# Fitting a helical minibinder to an HxlR family regulator

How do you get a grip on a protein surface that is studded with arginines? Their positive charges invite acidic partners, but water competes for every salt bridge and hydrogen bond. Between them lie tyrosines, leucines and small polar side chains, so a binder has to match shape and charge together.

That is the problem posed by our target, an HxlR family transcriptional regulator from Actinoplanes. Our binder is a 90-residue miniprotein. Every structure here is predicted, and every gain or loss in binding is a model's judgment of that structure, with nothing measured.

The target sequence: MAVTTKELCSVRRDVLGHVGGKWSSLVLILLETGPRRYSEIHRSSQINQRMLTLSLHQLERDGLVARSAGNTDYELTEAGRSLVEVIKSLISWTDRHYDHIVVSRDRHATATSNASAMSAGRDNSAM

The starting binder: MSEEEKEEEKKEGLKIYKKIAKPFKKIVDKFEKRKEEEIKKLREKKKKTKDEKEKKKLQEKIDDIEDGITEFLLRIIETLDDIWEILFNQ

In silico complex, binder last:
């Protein structure tokens, strides 16, 4: 069975988009504790209704969430639960490298900084 | 088909898609505004109601309206996805 490079890249981009997407990753994490109807997700996430609906549609299309038969509750599929573990790992990685990332950002801002950035208090030690 | 012809066909398909999609945006905007006003009135009524059983009924109405908005939006999204497929996949 031949899977083209374009197909593989497209699926990879879509899934990476769910992990890095502000709305999709939040929805996946909210569903970890159990099925929720739309209104519950909306109240918990404060995502505007159009963006939440689109995120749920895309997650359902990709088989990461599903609705029970005759039911409006959304729940994680097995693949969705696995992806939540990847999201948690990424969060952990980010937490471990937080100081390094912030220091690196400050160094890159220094040479071309304007006067307003200079006044902003760039010393990460104040964190 | 040449690269120029493929690019021109894609550009024309995008023009057609945008013309078809524009009225749907207006319909969605109007529908959402009306439903948000309905929800607002129910929330105000819920705040004034002291009976806990009536508060629960009002909250269920709000939840049902929100679920209904999502179902309407999903139908619109699915319709636009179908139109996209007609224009770009055949």

The binder's second helix makes most of the contacts. Its acidic stretch faces the target's R37, S39 and R43, and its later turns run along the target's T53, L54 and H57. The first helix meets the target's R50. Each mutant is built from the best design so far, the baseline, and compared with it. Substitutions always refer to the binder.

## Along the second helix

We begin with L14→I/I77→F/E78→R, which ranks better than the starting design. Position 14, in the first helix, has no lasting contact with the target as either residue. At 77, isoleucine rests against the target's L54 and H57, and the broader phenylalanine keeps these while reaching T53. At 78, a glutamate that only grazes the target's H57 gives way to an arginine that pairs with the target's E60, though it also comes near the target's positive R67.

Wider packing and a new salt bridge are both plausible contributors, but we cannot divide the credit. All three substitutions enter the baseline.

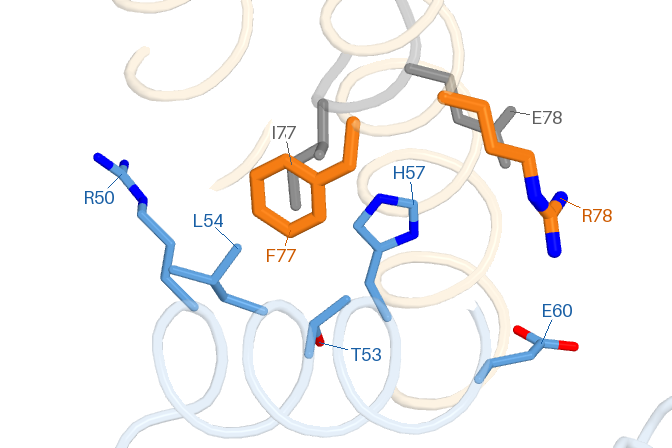
I77→F and E78→R beside the target's T53, L54, H57 and E60, with old side chains in gray, new ones in orange and target residues in blue. Each close-up shows one of several predicted models, with close polar atoms joined by dashes; the text counts only contacts that most of the models share.

Next is E66→D, and the calculation strongly disfavors it. The baseline's glutamate lies against the target's Y38 and hydrogen-bonds to H42, with a backbone hydrogen bond to Q49 as well. With aspartate, the model cannot place the binder reliably. The charge is the same and the chain is one carbon shorter, so reach is probably what matters. We keep glutamate.

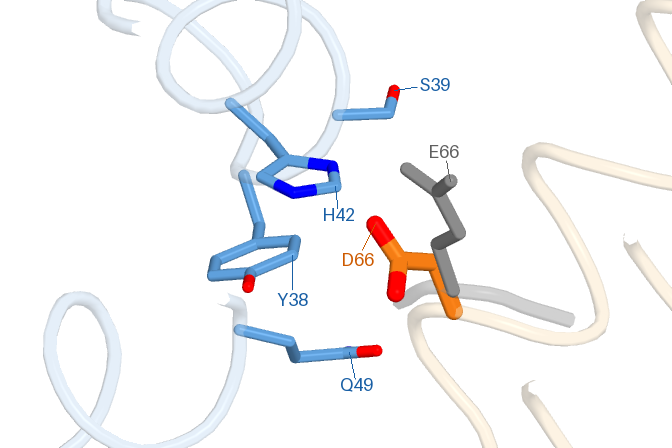
E66→D laid onto the baseline pose, near the target's Y38, H42 and Q49.

L73→S comes out behind in the prediction. Leucine sits against the target's T53, which serine hardly reaches. Nearby, the binder's E66 and T70 lose their hydrogen bonds to the target's Q49, although E66 gains contact with S39. A small polar side chain seems to leave this spot underfilled, and leucine stays.

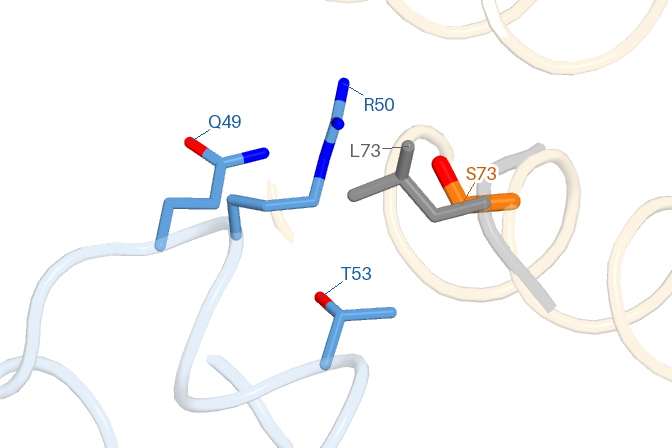
L73→S with the target's Q49, R50 and T53.

## Both helices around the target's Q49 and R50

In the first helix, D29→E ranks worse. Aspartate forms a salt bridge with the target's R50, while glutamate only brushes it. The binder's T70 also loses its contacts with the target's Q49 and T53. The extra carbon apparently carries the carboxylate out of position, so we keep aspartate. Notice that these two acids have now failed to stand in for each other in both directions.

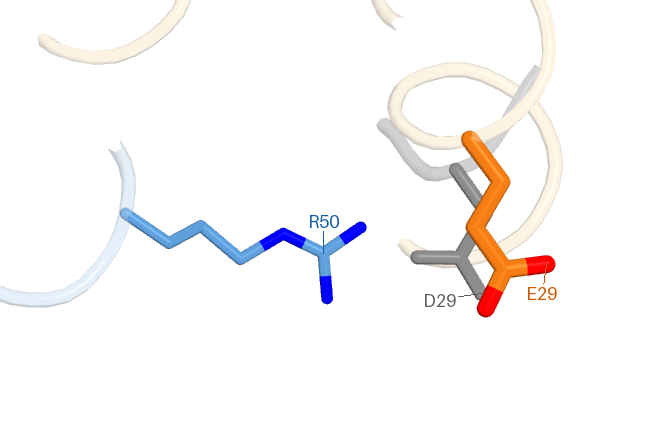
D29→E beside the target's R50.

I69→F, in the second helix, is predicted to bind better. Both side chains lean on the target's Q49, and the new contacts appear elsewhere. The binder's K35 now hydrogen-bonds to Q49, its T70 hydrogen-bonds to the target's T53, and its L73 reaches R50. The ring may help settle both helices against this ridge. F69 joins the baseline.

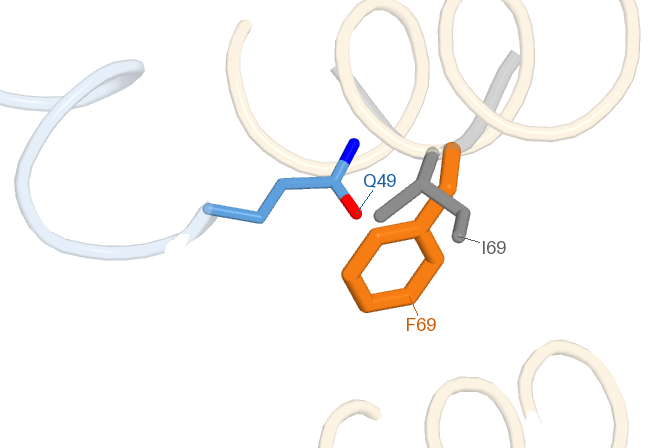
I69→F against the target's Q49.

One position along, T70→F ranks far worse. Threonine touches the target's Y38 and T53 and hydrogen-bonds to Q49 and T53. The mutant has no dependable pose, so we cannot inspect its contacts. Phenylalanine's side chain has no polar group, and the loss of hydrogen bonding is a likely cause. The baseline is unchanged.

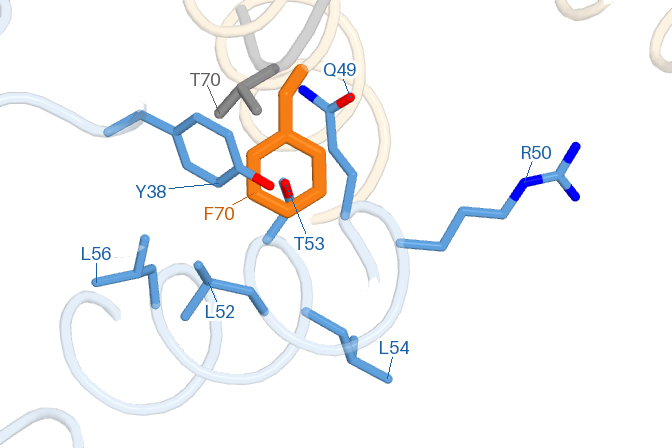
T70→F laid onto the baseline pose, among target residues including Y38, Q49 and T53.

Back in the first helix, V28→A falls far behind in the prediction. Valine makes only a glancing contact with the target's R50, yet with alanine the model finds no convincing complex. The contacts do not explain so large an effect. Valine might support the binder's own fold, and it stays.

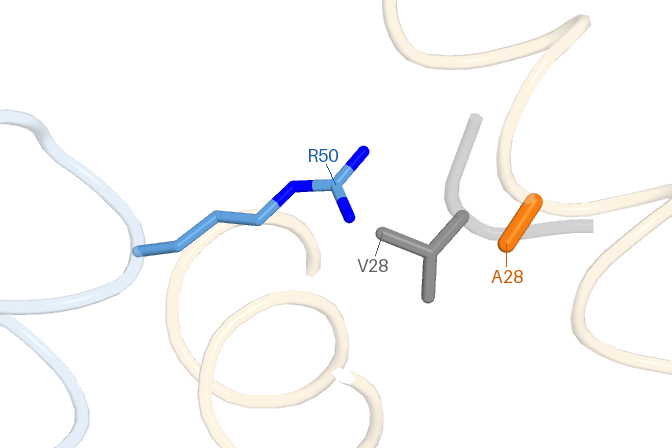
V28→A laid onto the baseline pose, near the target's R50.

K35→E is predicted to bind much worse. Lysine donates a hydrogen bond to the target's Q49, and with glutamate the binder's placement becomes uncertain. A carboxylate cannot take over that donor role, and it adds negative charge to an already acidic binder face. Either could matter, so more acid is no automatic gain here. We retain lysine.

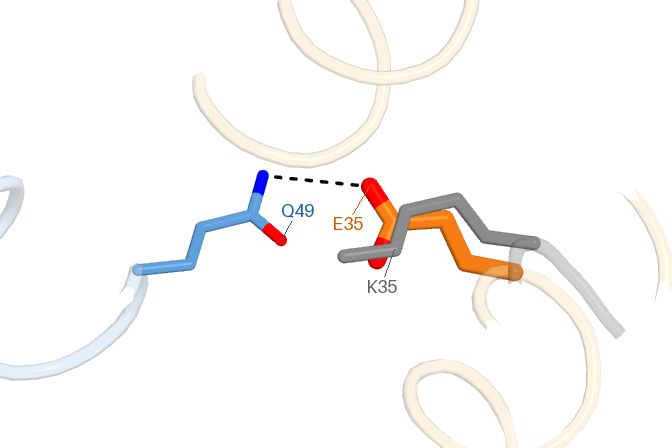
K35→E and the target's Q49.

## The acidic patch and the flanking contacts

D67→Q, in the second helix, is strongly disfavored by the calculation. Aspartate does double duty, forming a salt bridge with the target's R37 and accepting a hydrogen bond from the backbone of S39. The glutamine mutant yields no trustworthy pose. Glutamine is polar, but it is longer and neutral, which suggests that this spot wants a compact negative charge. D67 remains.

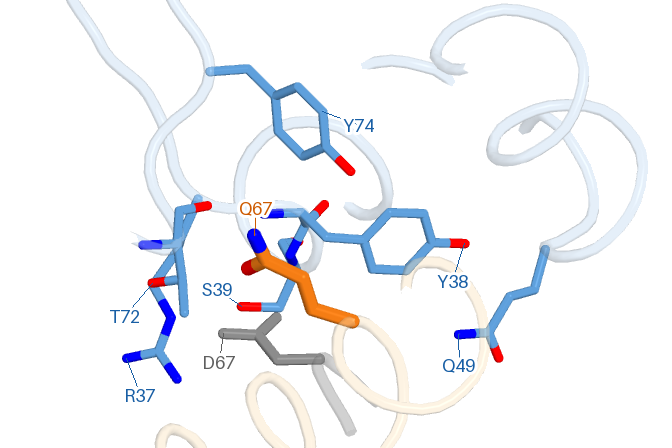
D67→Q laid onto the baseline pose, near the target's R37, Y38 and S39.

E66→D comes up again, now with F69 in the baseline, and it ranks far worse. Glutamate still engages the target's Y38, H42 and Q49, and aspartate again leaves the docking unresolved. Seeing this in a second background strengthens the case for the longer side chain, which we keep.

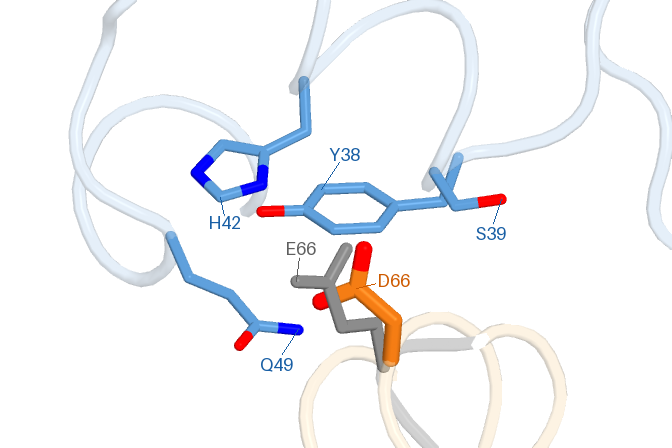
E66→D laid onto the pose of the F69 baseline, near the target's Y38, H42 and Q49.

With E32→P, the binder comes out far behind in the prediction. This first-helix glutamate forms a salt bridge with the target's R50, and the mutant has no reliable arrangement on the target. Proline removes the charge, and it also lacks the backbone NH that a helix needs. We cannot separate these effects, and the substitution is dropped.

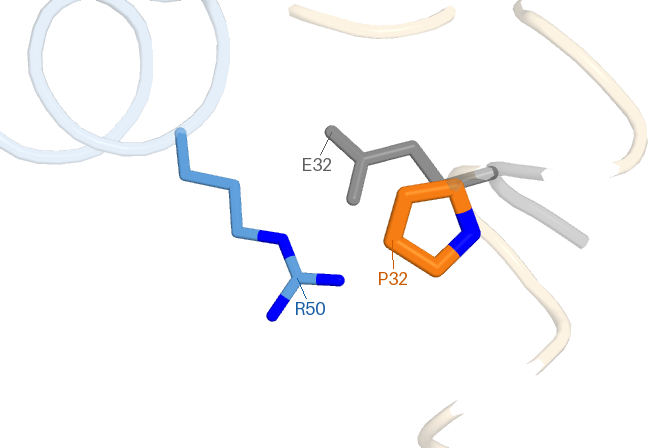
E32→P laid onto the baseline pose, beside the target's R50.

Toward the end of the second helix, D81→M is predicted to bind far worse. In this baseline, aspartate hydrogen-bonds to the target's H57 and forms a salt bridge with R61. Methionine can replace neither interaction, which may be why no credible pose emerges. Aspartate is kept.

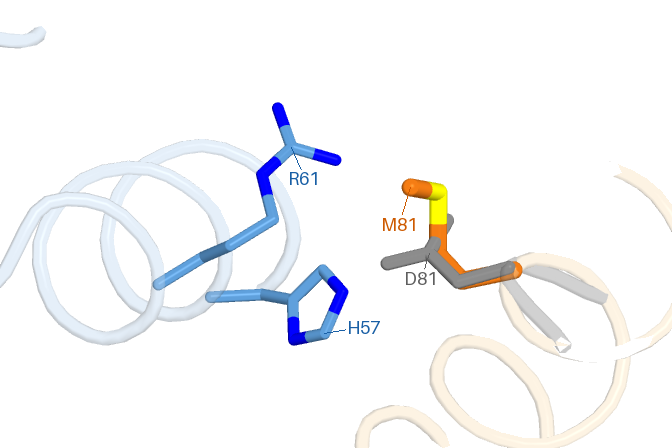
D81→M laid onto the baseline pose, near the target's H57 and R61.

The combination E66→R/D67→R/L73→F ranks much worse. In the baseline, the two acids engage the target's R37, Y38, S39, H42 and Q49, while leucine lies against R50 and T53. The model cannot settle on a pose for the mutant. Placing arginines near the target's R37 is an obvious suspect, but this mutant says nothing about phenylalanine at 73 on its own. None of the three is adopted.

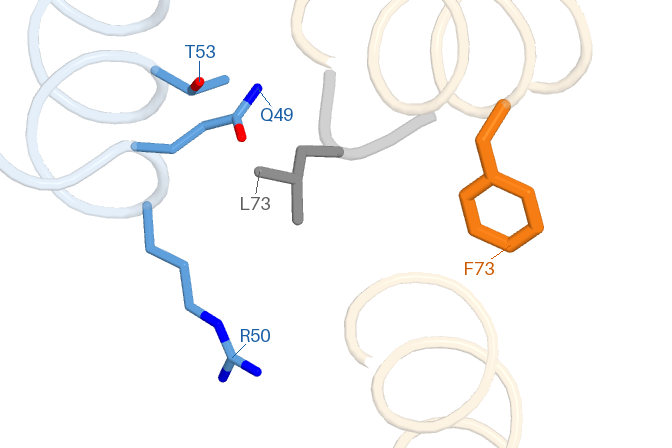
L73→F from the combined mutant, laid onto the baseline pose near the target's Q49, R50 and T53.

## The center of the interface and its neighbors

T70→H is strongly favored by the calculation. Like threonine, histidine touches the target's Y38 and T53 and hydrogen-bonds to T53. It gives up the bond to Q49, but extends to L56 and Y74 and hydrogen-bonds to that tyrosine. The binder's D67 also gains a further hydrogen bond to the target's S39.

Compare this with phenylalanine at the same position. Both offer a flat ring, but only histidine has nitrogens that can donate and accept hydrogen bonds. The pocket seems to reward filling, provided its hydroxyl groups find a partner. H70 goes into the baseline.

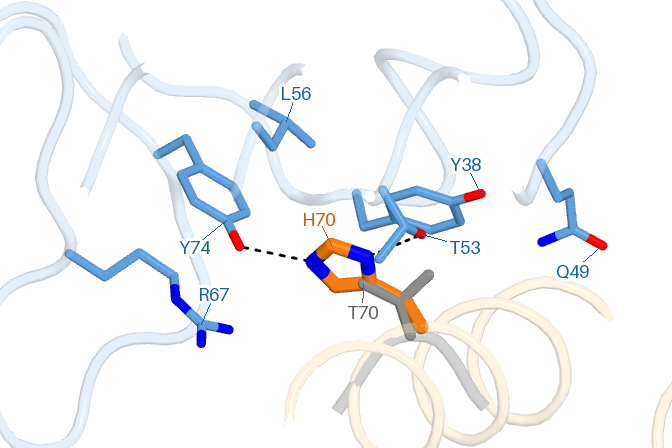
T70→H among target residues including Y38, T53, L56 and Y74.

L73→A ranks worse. Alanine still touches the target's T53, but loses leucine's contact with R50. The binder's E66 picks up a hydrogen bond to the target's Q49, evidently without making up the difference. As with serine, the likely problem is too little side chain, and we keep leucine.

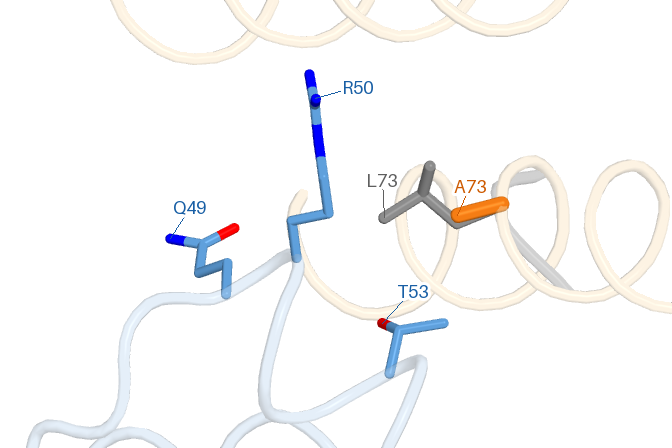
L73→A with the target's Q49, R50 and T53.

K25→N leaves the prediction about level. This first-helix lysine sits near the target's R50, positive against positive, whereas asparagine makes no persistent contact. You might expect relief from repulsion to help, but a flexible lysine in water may pay little for being there. The baseline keeps K25.

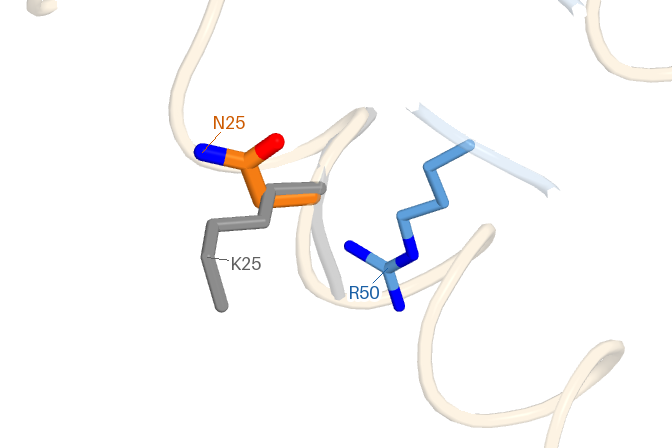
K25→N near the target's R50.

The calculation strongly disfavors H70→L. Histidine nestles among the target's Y38, T53, L56 and Y74, and with leucine the model has no firm placement for the binder. Leucine offers nonpolar bulk but cannot hydrogen-bond to T53 or Y74. Both nonpolar residues tried here fare badly, which points to a need for polarity. Histidine stays.

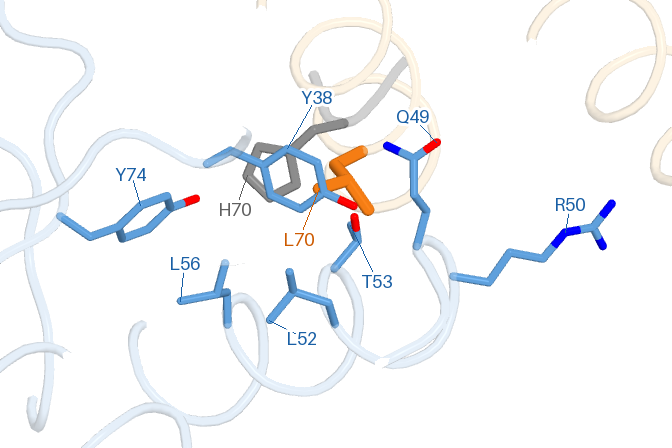
H70→L laid onto the baseline pose, among target residues including Y38, T53, L56 and Y74.

D29→Y/Q59→I/D67→L is predicted to bind far worse. In the baseline, D29 pairs with the target's R50, Q59 only skims R43, and D67 engages R37 and S39. The mutant gives no pose we can trust. Losing both aspartates is a plausible cause, consistent with the earlier single substitutions at 29 and 67, but the blame cannot be assigned to any one change. The baseline stands.

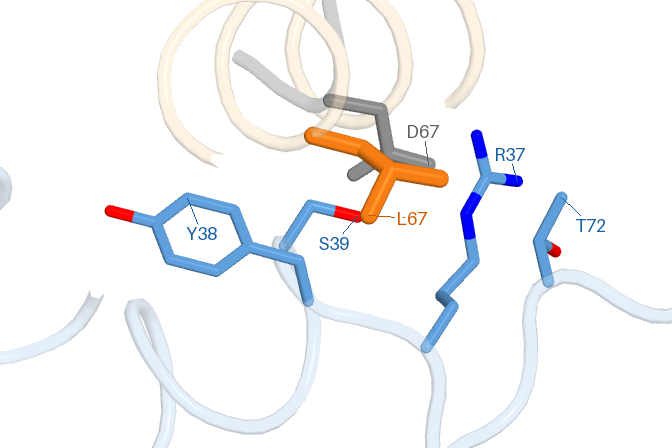
D67→L from the combined mutant, laid onto the baseline pose near the target's R37, Y38 and S39.

## The whole interface

The best design overall carries L14→I/I69→F/T70→H/I77→F/E78→R. It ranks far better than the starting binder, and the model is confident in its interface.

Its sequence: MSEEEKEEEKKEGIKIYKKIAKPFKKIVDKFEKRKEEEIKKLREKKKKTKDEKEKKKLQEKIDDIEDGFHEFLLRIFRTLDDIWEILFNQ

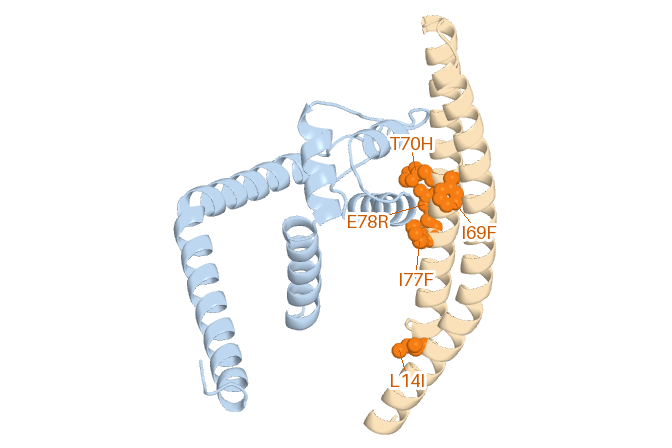
The final complex, with the target in pale blue, the binder in pale orange and the side chains that differ from the start as orange spheres.

So what does this target want? At the center, the predictions favor a ring that can hydrogen-bond: histidine at binder position 70, reaching the target's T53 and Y74. Around it they favor substantial nonpolar side chains, with F69 against the target's Q49 and L73 against R50 and T53. F77 covers the target's L54 and H57, though it was only tried together with I14 and R78. That arginine's salt bridge to the target's E60 is absent from the final model.

Around this core, the predictions favor acids of the right length: aspartate at 29 for the target's R50, glutamate at 66 for H42, and aspartate at 67 for R37 and S39. They also favor keeping the binder's V28, E32, K35 and D81, while position 25 looks tolerant. The binder's E60, D63, D64 and E71 form further salt bridges that were never varied.

The changes the predictions discourage are a purely nonpolar residue at 70, a small one at 28 or 73, an acid at 35, proline at 32, and the removal or resizing of the acids at 29, 66, 67 and 81.